# Designing a nanobody against a HicA family toxin

The target is a type II toxin-antitoxin system HicA family toxin from unclassified Cyanobacteriota.

Target sequence: MPNLKRSKLLGWLGRQPDVWVEHKGGKHPDLVHVGHGADERRMVLPSHNRSDAYPIGIIQELAQLLGIEDWHKLPEFVRNKVVLHAVG

Starting nanobody: QVQLQESGGGLVQAGGSLRLSCAASGTIFSLLVMGWYRQAPGKERELVAGISDGGKTKYADSVKSRFTISRDNAKNTVYLQMNSLKPEDTAVYYCAAYYEDDVNDVYWGQGTQVTVSS

Backbone model:
């Protein structure tokens, strides 16, 4: 499974219409917010190292959060800077 | 070197308003994602509001509809308009900034105290 670097993933997430990345720096985990209001969903992205790639389980969970049916496409979307369509 | 300076904090009665400002220097301001965080005694620092370089905004549920974040790229400044203040809004408020393309570095201001009395 291709490794997805933290900086590439977070930059890509921050450009998505209904996504906000709560980034505090240092060793603090990142918190991804998807959607708004009562339907907002959240996910913690653990990170101990800025260069570490996320494990497959995290990629799968994130794909589900984003409504990406085939999680294998998530790294490709990040590499190609795909902007997901907003739901709603 | 990005430097952030907050201002506008103070003591205010419940129901009142304050406007916080954060002036940024040492960078191209229009490239920054900007945010306001707060930390009350004994609590973790939390996101209050954020505004992306493209103008996308985010609010904590607890402040939605009462607080408004905005940016003035000509003045290199981000604002937090805080209306209908409650005692639970009492905290040190910190300005934070980072580049969307380099999320590994987060720059922090020194903080400004907001105290809301009953």
């Amino acid at each position: 499974m291709p490794n997805l670097k933290r900086s590439k993933l977070l930059g890509w997430l921050g450009r998505q219409p209904d996504v906000w990345v709560e980034h505090k720096g240092g060793k603090h985990p990142d918190l991804v917010h998807v959607g708004h209001g009562a339907d907002e969903r959240r996910m913690v992205l653990p990170s101990h190292n800025r260069s570490d790639a996320y494990p497959i389980g995290i990629i799968q969970e994130l794909a589900q959060l984003l409504g990406i049916e085939d999680w294998h496409k998530l790294p490709e979307f990040v590499r190609n800077k795909v902007v997901l369509h907003a739901v709603g | 070197q990005v430097q952030l300076q907050e201002s506008g904090g103070g003591l205010v009665q419940a129901g009142g308003s304050l406007r916080l400002s954060c002036a940024a220097s040492g960078t191209i301001f229009s490239l920054l994602v900007m945010g306001w965080y707060r930390q009350a005694p004994g609590k973790e620092r939390e996101l209050v509001a954020g505004i992306s370089d493209g103008g996308k905004t985010k609010y904590a549920d607890s402040v939605k509809s009462r607080f408004t974040i905005s940016r003035d790229n000509a003045k290199n400044t981000v604002y937090l308009q805080m209306n209908s203040l409650k005692p639970e809004d009492t905290a040190v408020y910190y300005c934070a900034a980072y580049y969307e393309d380099d999320v590994n570095d987060v720059y922090w201001g020194q903080g400004t105290q907001v105290t809301v009395s009953s």

Every structure and every verdict on binding below comes from computation, not from experiment.

## 1. Asp101→Glu

Problem: The starting nanobody is the first reference, meaning the best design so far. Does Asp101→Glu, in its CDR3 loop, improve on it?

Solution: Predicted binding is about the same, so the reference stays. Both acids form a salt bridge with target Arg15, which appears to tolerate the extra methylene of glutamate. The neighboring binder residue Glu100 stops resting against that arginine.

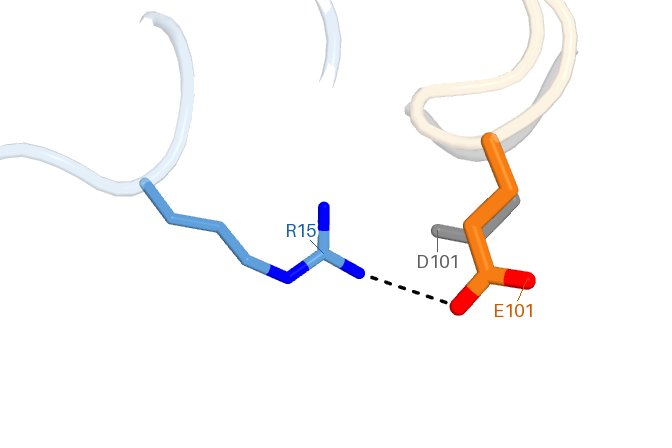
Asp101→Glu beside target Arg15, with the old side chain in gray, the new one in orange and the target in blue. Throughout, dashed lines are the polar contacts of just the one model drawn; the discussion ignores those that don't recur across predictions.

## 2. Lys58→Asp and Asp105→Glu

Problem: What follows from combining Lys58→Asp in CDR2 with Asp105→Glu in CDR3?

Solution: The calculation strongly disfavors the pair, and it is dropped. In the reference, binder Lys58 lies against target Trp20 and His33 and pairs with target Glu40, while binder Asp105 pairs with target Arg50. The variant cannot be placed reliably. An acid at 58 may repel Glu40, although the two replacements are not tested separately.

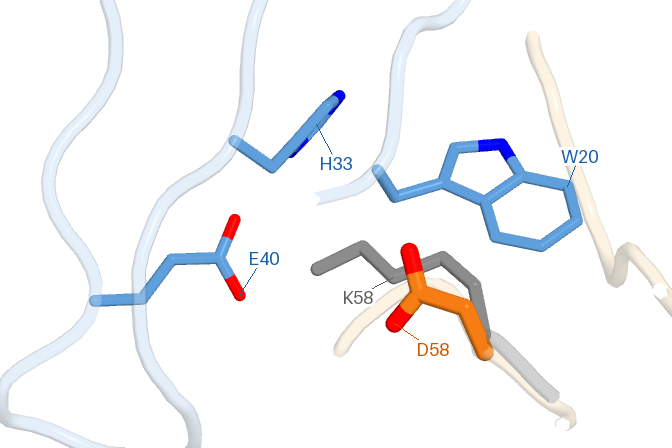
Lys58→Asp near target Trp20, His33 and Glu40, with the variant overlaid on the earlier pose.

## 3. Ser52→Ile

Problem: How does the binder fare with the hydrophobic replacement Ser52→Ile in CDR2?

Solution: Predicted binding is much weaker, and serine stays. Ser52 only grazes target Trp20, yet with isoleucine no dependable binding arrangement emerges. A branched, nonpolar side chain may be a poor match for the shape or polarity of this spot.

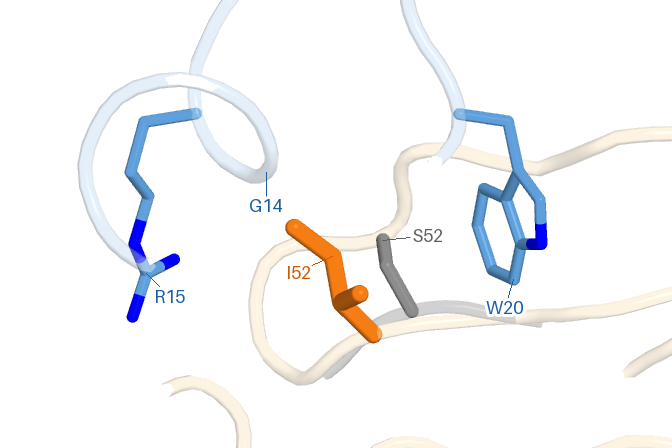
Ser52→Ile with target Gly14, Arg15 and Trp20.

## 4. Gly50→Leu and Ile51→Arg

Problem: What do the adjacent CDR2 replacements Gly50→Leu and Ile51→Arg do?

Solution: The modelled interface deteriorates sharply, so neither is kept. Both original residues make only marginal contact with target Trp20, and the variant's position on the target is uncertain. Leucine may crowd a space that glycine leaves open, or arginine may disturb the nanobody's own packing.

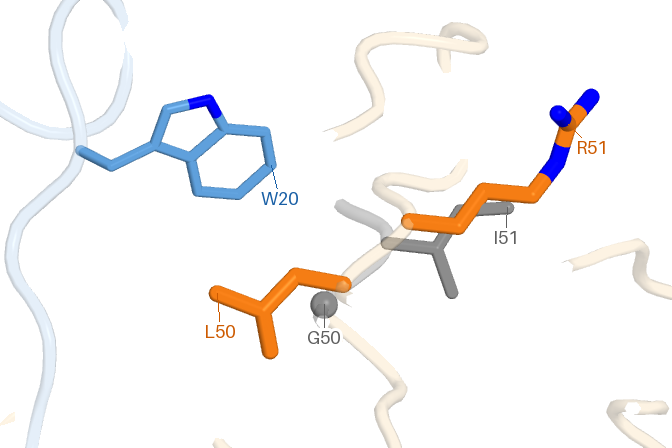
Gly50→Leu and Ile51→Arg beside target Trp20.

## 5. Ser52→Asp

Problem: Does CDR2 benefit from the negative charge of Ser52→Asp?

Solution: This variant is disfavored by the calculation and set aside. Aspartate sits against target Trp20, which serine hardly reaches, so the contacts alone do not explain the result. One possibility is that a carboxylate beside an aromatic ring gives up water without gaining a compensating partner.

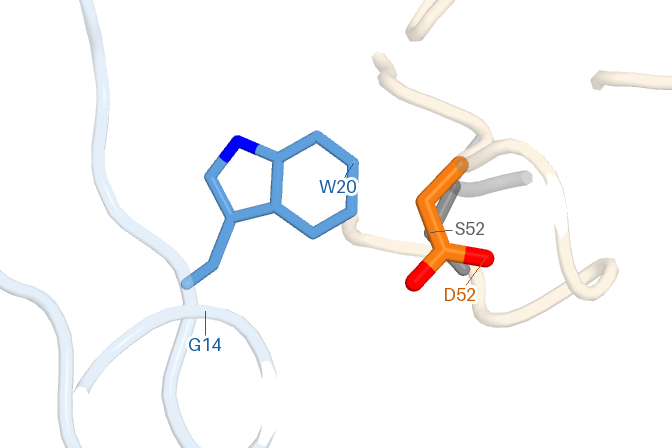
Ser52→Asp with target Gly14 and Trp20.

## 6. Val103→Asp and Asn104→Asp

Problem: What happens when Val103→Asp and Asn104→Asp make CDR3 more acidic?

Solution: Predicted binding is weaker, and the reference stands. Binder Val103 makes nonpolar contact with target Leu10 and His23, while binder Asn104 hydrogen-bonds to target Arg6 and, through a backbone bond, Arg50. The variant yields no trustworthy complex. Despite the nearby arginines, an unbroken run of acids may repel itself and distort the loop.

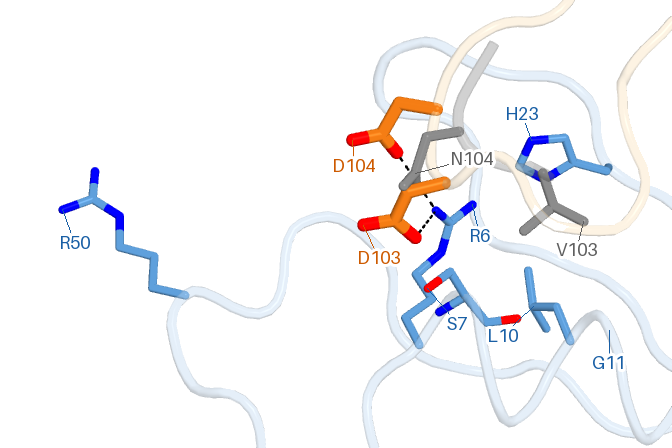
Val103→Asp and Asn104→Asp among target Arg6, Leu10, His23 and Arg50.

## 7. Ser52→Ile and Glu100→Lys

Problem: How does Ser52→Ile behave alongside a CDR3 charge reversal, Glu100→Lys?

Solution: The combination is heavily disfavored by the calculation and discarded. Binder Glu100 rests against target Gly14 and Arg15, where lysine could meet repulsion, but the variant's contacts cannot be read with confidence. Ser52→Ile alone already causes a large setback, so this says little about lysine.

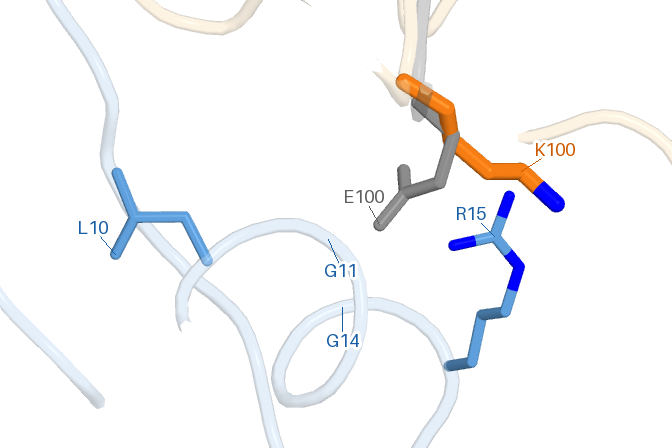
Glu100→Lys near target Leu10, Gly11, Gly14 and Arg15, with the variant overlaid on the earlier pose.

## 8. Gly50→Thr and Asp101→Leu

Problem: What is the effect of Gly50→Thr in CDR2 together with Asp101→Leu in CDR3?

Solution: Predicted binding is far weaker, and both are left behind. No reliable placement is found. Leucine cannot reproduce the salt bridge from binder Asp101 to target Arg15, and threonine adds bulk near target Trp20. Either change could be responsible.

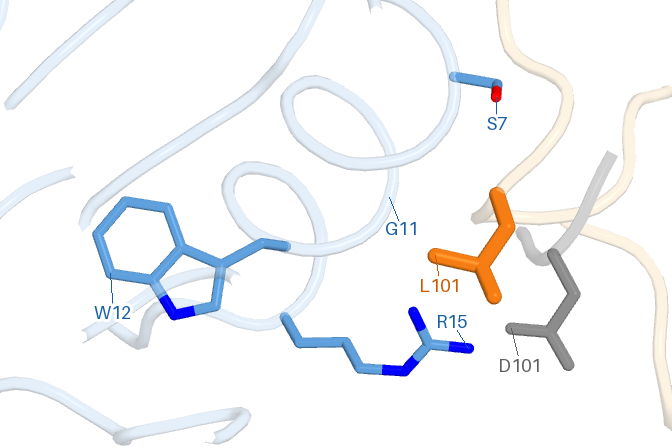
Asp101→Leu near target Ser7, Gly11, Trp12 and Arg15, with the variant overlaid on the earlier pose.

## 9. Lys58→His and Val106→Thr

Problem: How does the design respond to Lys58→His in CDR2 and Val106→Thr in CDR3?

Solution: The modelled interface improves, and this variant becomes the reference. His58 stays against target Trp20 and His33 but lacks lysine's salt bridge to target Glu40. Where Val106 simply lies along target His23, Lys24 and Gly25, threonine hydrogen-bonds to the His23 side chain and the backbone of His23 and Gly25, while still touching Lys24.

Elsewhere, binder Asp61 meets target Gly37, and binder Tyr37 loses its bond to the His23 backbone. Threonine offers valine's shape with a hydroxyl, which plausibly suits an exposed loop, but the gain belongs to the pair.

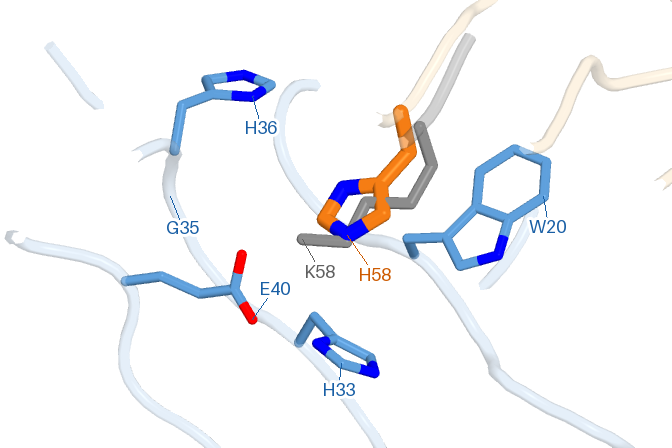
Lys58→His with target Trp20, His33, Gly35, His36 and Glu40.

## 10. Ser52→Asn

Problem: Does CDR2 benefit from the neutral amide of Ser52→Asn?

Solution: Predicted binding is stronger, so Asn52 joins the reference. It only brushes target Gly14 and Trp20, much as serine brushes Trp20, so these contacts do not account for the gain. Asparagine can donate a side-chain hydrogen bond, unlike isoleucine or aspartate, and reaches farther than serine. That may suit the nearby target backbone.

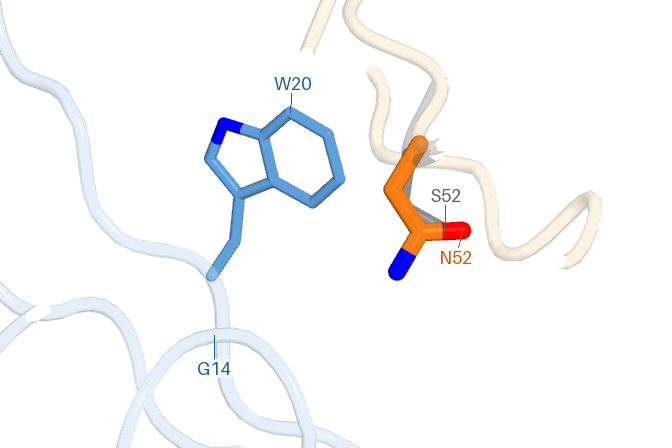
Ser52→Asn beside target Gly14 and Trp20.

## 11. Glu100→Ile

Problem: What comes of removing a CDR3 charge with Glu100→Ile?

Solution: The calculation has no clear preference, and the reference is retained. In the current reference, binder Glu100 both touches target Arg15 and forms a salt bridge with it. Isoleucine keeps only the packing, while binder Asn52 gains a hydrogen bond to the backbone of target Gly14. The salt bridge seems dispensable, or its loss is offset.

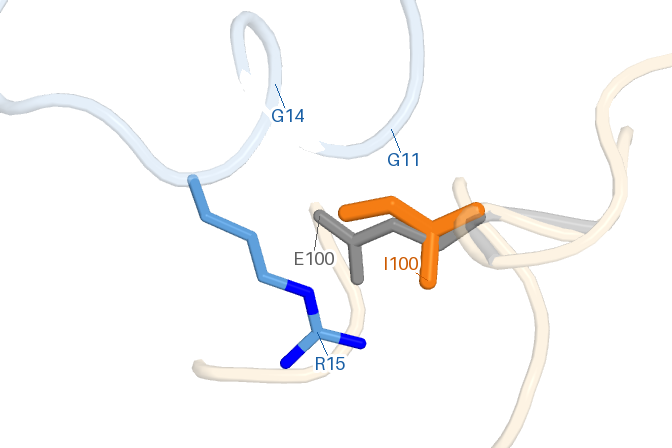
Glu100→Ile with target Gly11, Gly14 and Arg15.

## 12. Asp102→Gly

Problem: How does deleting a CDR3 side chain through Asp102→Gly affect the design?

Solution: The modelled interface holds level, so the reference does not change. Asp102 scarcely reaches target Ser7, whereas the glycine backbone hydrogen-bonds to target Arg6. Binder Tyr37 and Asn52 gain bonds to target Glu22 and Gly14 respectively, and binder Lys56 meets target Pro17. However, binder Val103 leaves target Leu10 and His23, and the gains and losses may cancel.

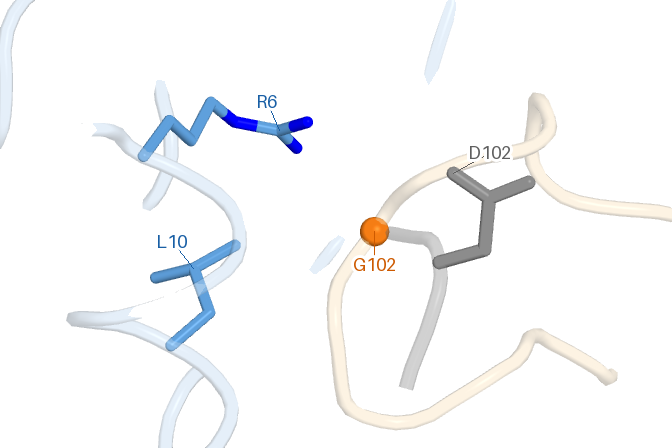
Asp102→Gly near target Arg6 and Leu10, with the old binder overlaid on the new pose.

## 13. Gly50→Ser and Ile51→Thr

Problem: What do two small polar replacements in CDR2, Gly50→Ser and Ile51→Thr, bring?

Solution: Predicted binding is much weaker, and the pair is rejected. The original residues are only just in touch with target Trp20, and the variant has no well-defined placement. Even serine may be too large at 50, although losing the hydrophobic Ile51 could also unsettle CDR2.

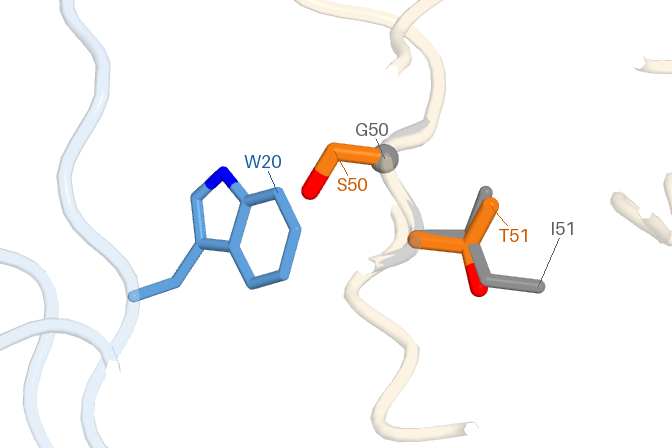
Gly50→Ser and Ile51→Thr near target Trp20, with the variant overlaid on the earlier pose.

## 14. Met34→Tyr and Asp102→Gln

Problem: Where do Met34→Tyr in CDR1 and Asp102→Gln in CDR3 leave the design?

Solution: The modelled interface deteriorates, and neither is carried forward. Binder residue 34 skims target Trp20 in either form, while Gln102 has no consistent target partner. Binder Asn52 and Lys56 actually gain contacts, with target Gly14 and Pro17, so the contacts leave the decline unexplained. Position 34 usually faces a nanobody's core, where tyrosine might fit poorly.

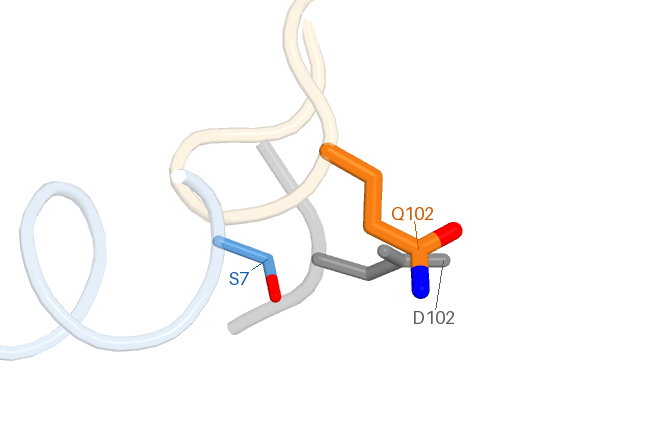
Asp102→Gln beside target Ser7.

## 15. Tyr98→Leu and Glu100→Arg

Problem: What results from Tyr98→Leu and Glu100→Arg, both in CDR3?

Solution: The calculation disfavors this variant, so the reference remains. Binder Tyr98 lies against target His23 and hydrogen-bonds to the backbone of target Val21. Leucine loses the bond and most of the contact. Meanwhile, Arg100 puts a positive charge beside target Arg15 in place of a salt bridge. Both changes plausibly contribute.

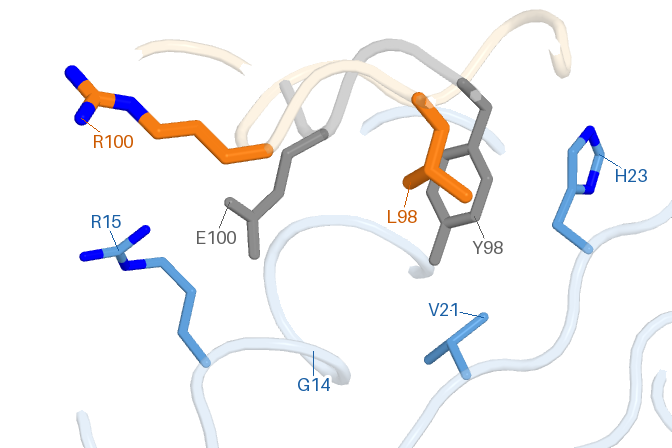
Tyr98→Leu and Glu100→Arg with target Gly14, Arg15, Val21 and His23.

## 16. His58→Trp

Problem: Does the larger ring of His58→Trp suit CDR2?

Solution: Predicted binding is far weaker, and histidine stays. His58 fits against target Trp20 and His33, whereas the tryptophan variant cannot be positioned with confidence. Since lysine and histidine are both accommodated, the broad, rigid indole may exceed the available space.

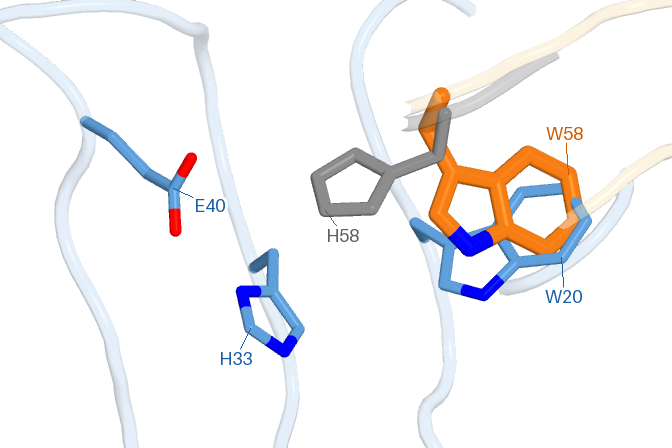
His58→Trp near target Trp20, His33 and Glu40, with the variant overlaid on the earlier pose.

## 17. Asn104→Ala

Problem: What happens when Asn104→Ala shortens a CDR3 side chain?

Solution: Predicted binding is essentially unchanged, and the reference keeps asparagine. By this stage, binder residue 104 makes a backbone hydrogen bond to target His23 instead of contacting the arginines it meets in the starting design. Alanine makes the same bond, which probably explains the tolerance.

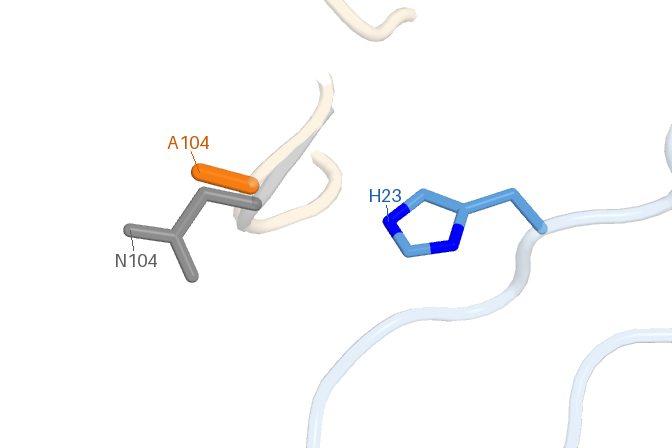
Asn104→Ala beside target His23.

## 18. Glu100→Ile and Asp102→Gly

Problem: How do the CDR3 replacements Glu100→Ile and Asp102→Gly behave when made together?

Solution: The pair is favored by the calculation and enters the reference. Ile100 lies against Gly14 and Arg15 of the target helix, giving up the salt bridge, and the Gly102 backbone bonds to target Arg6. Binder Tyr37 and His58 gain hydrogen bonds to target Glu22 and Glu40 respectively. Binder Asp101 meets target Ser7, while binder Val103 leaves target Leu10 and His23.

Neither replacement helps alone. Glycine's flexibility may let the loop settle where isoleucine can pack more usefully.

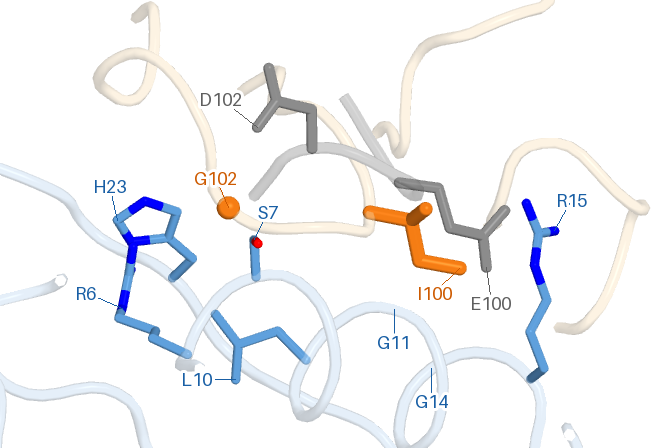
Glu100→Ile and Asp102→Gly among target Arg6, Ser7, Leu10, Gly14, Arg15 and His23.

## 19. Gly50→Lys and Lys56→Phe

Problem: What is the effect of Gly50→Lys with Lys56→Phe in CDR2?

Solution: The modelled interface deteriorates severely, and both are dropped. Binder Lys56 lies along target Trp20 and hydrogen-bonds to the backbone of target Gly14, Gln16 and Val19, bonds that a phenyl ring cannot make. Lysine at 50 may add crowding. The variant gives no dependable complex, and the two effects cannot be separated.

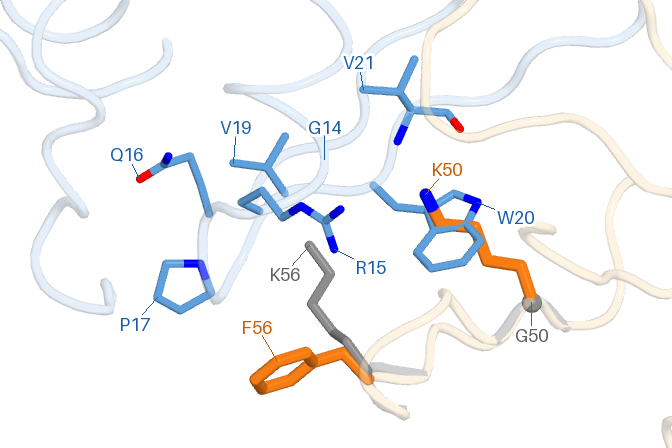
Gly50→Lys and Lys56→Phe near target Gly14, Gln16, Val19 and Trp20, with the variant overlaid on the earlier pose.

## The resulting design

The best design is variant 18, which carries Ser52→Asn, Lys58→His, Glu100→Ile, Asp102→Gly and Val106→Thr. Its predicted binding is much stronger than that of the starting nanobody, and its interface is modelled with confidence.

Final sequence: QVQLQESGGGLVQAGGSLRLSCAASGTIFSLLVMGWYRQAPGKERELVAGINDGGKTHYADSVKSRFTISRDNAKNTVYLQMNSLKPEDTAVYYCAAYYIDGVNDTYWGQGTQVTVSS

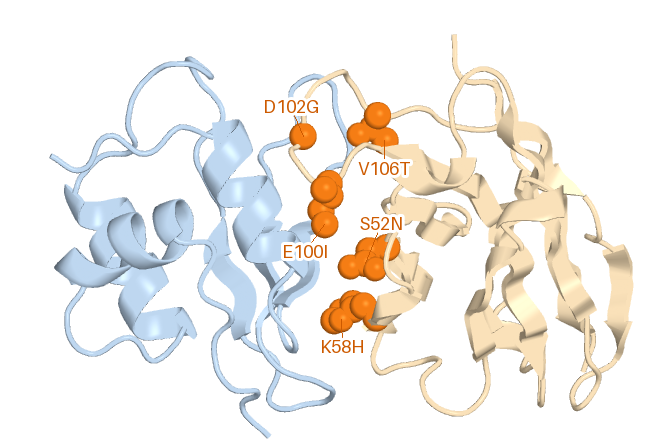
The final complex, with the target in pale blue, the binder in pale orange and the side chains that differ from the start as orange spheres.

## What this target wants from a binder

The predictions favor a close fit around target Trp20, supplied by binder Val33, Asn52, Lys56 and His58. Hydrogen-bond donors suit this patch: a neutral amide at 52 and lysine at 56 reach the target backbone, and a compact histidine at 58 reaches target Glu40.

Along the target stretch from Val21 to Gly26, the models favor packing combined with hydrogen bonds, mostly to backbone. Binder Tyr98, Asp105 and Thr106 serve here, supported by framework residues Tyr37, Arg45, Leu47 and Trp108. At the target helix, they favor hydrophobic Ile100 together with flexible Gly102 in the binder, while binder Asp53 pairs with target Arg15.

In the binder, the predictions argue against isoleucine or aspartate at 52 and tryptophan at 58. Evidence from paired replacements, which is less certain, also discourages any side chain at 50, a positive charge at 100, acids at 58 or at 103 and 104, and the loss of Ile51, Lys56 or Tyr98.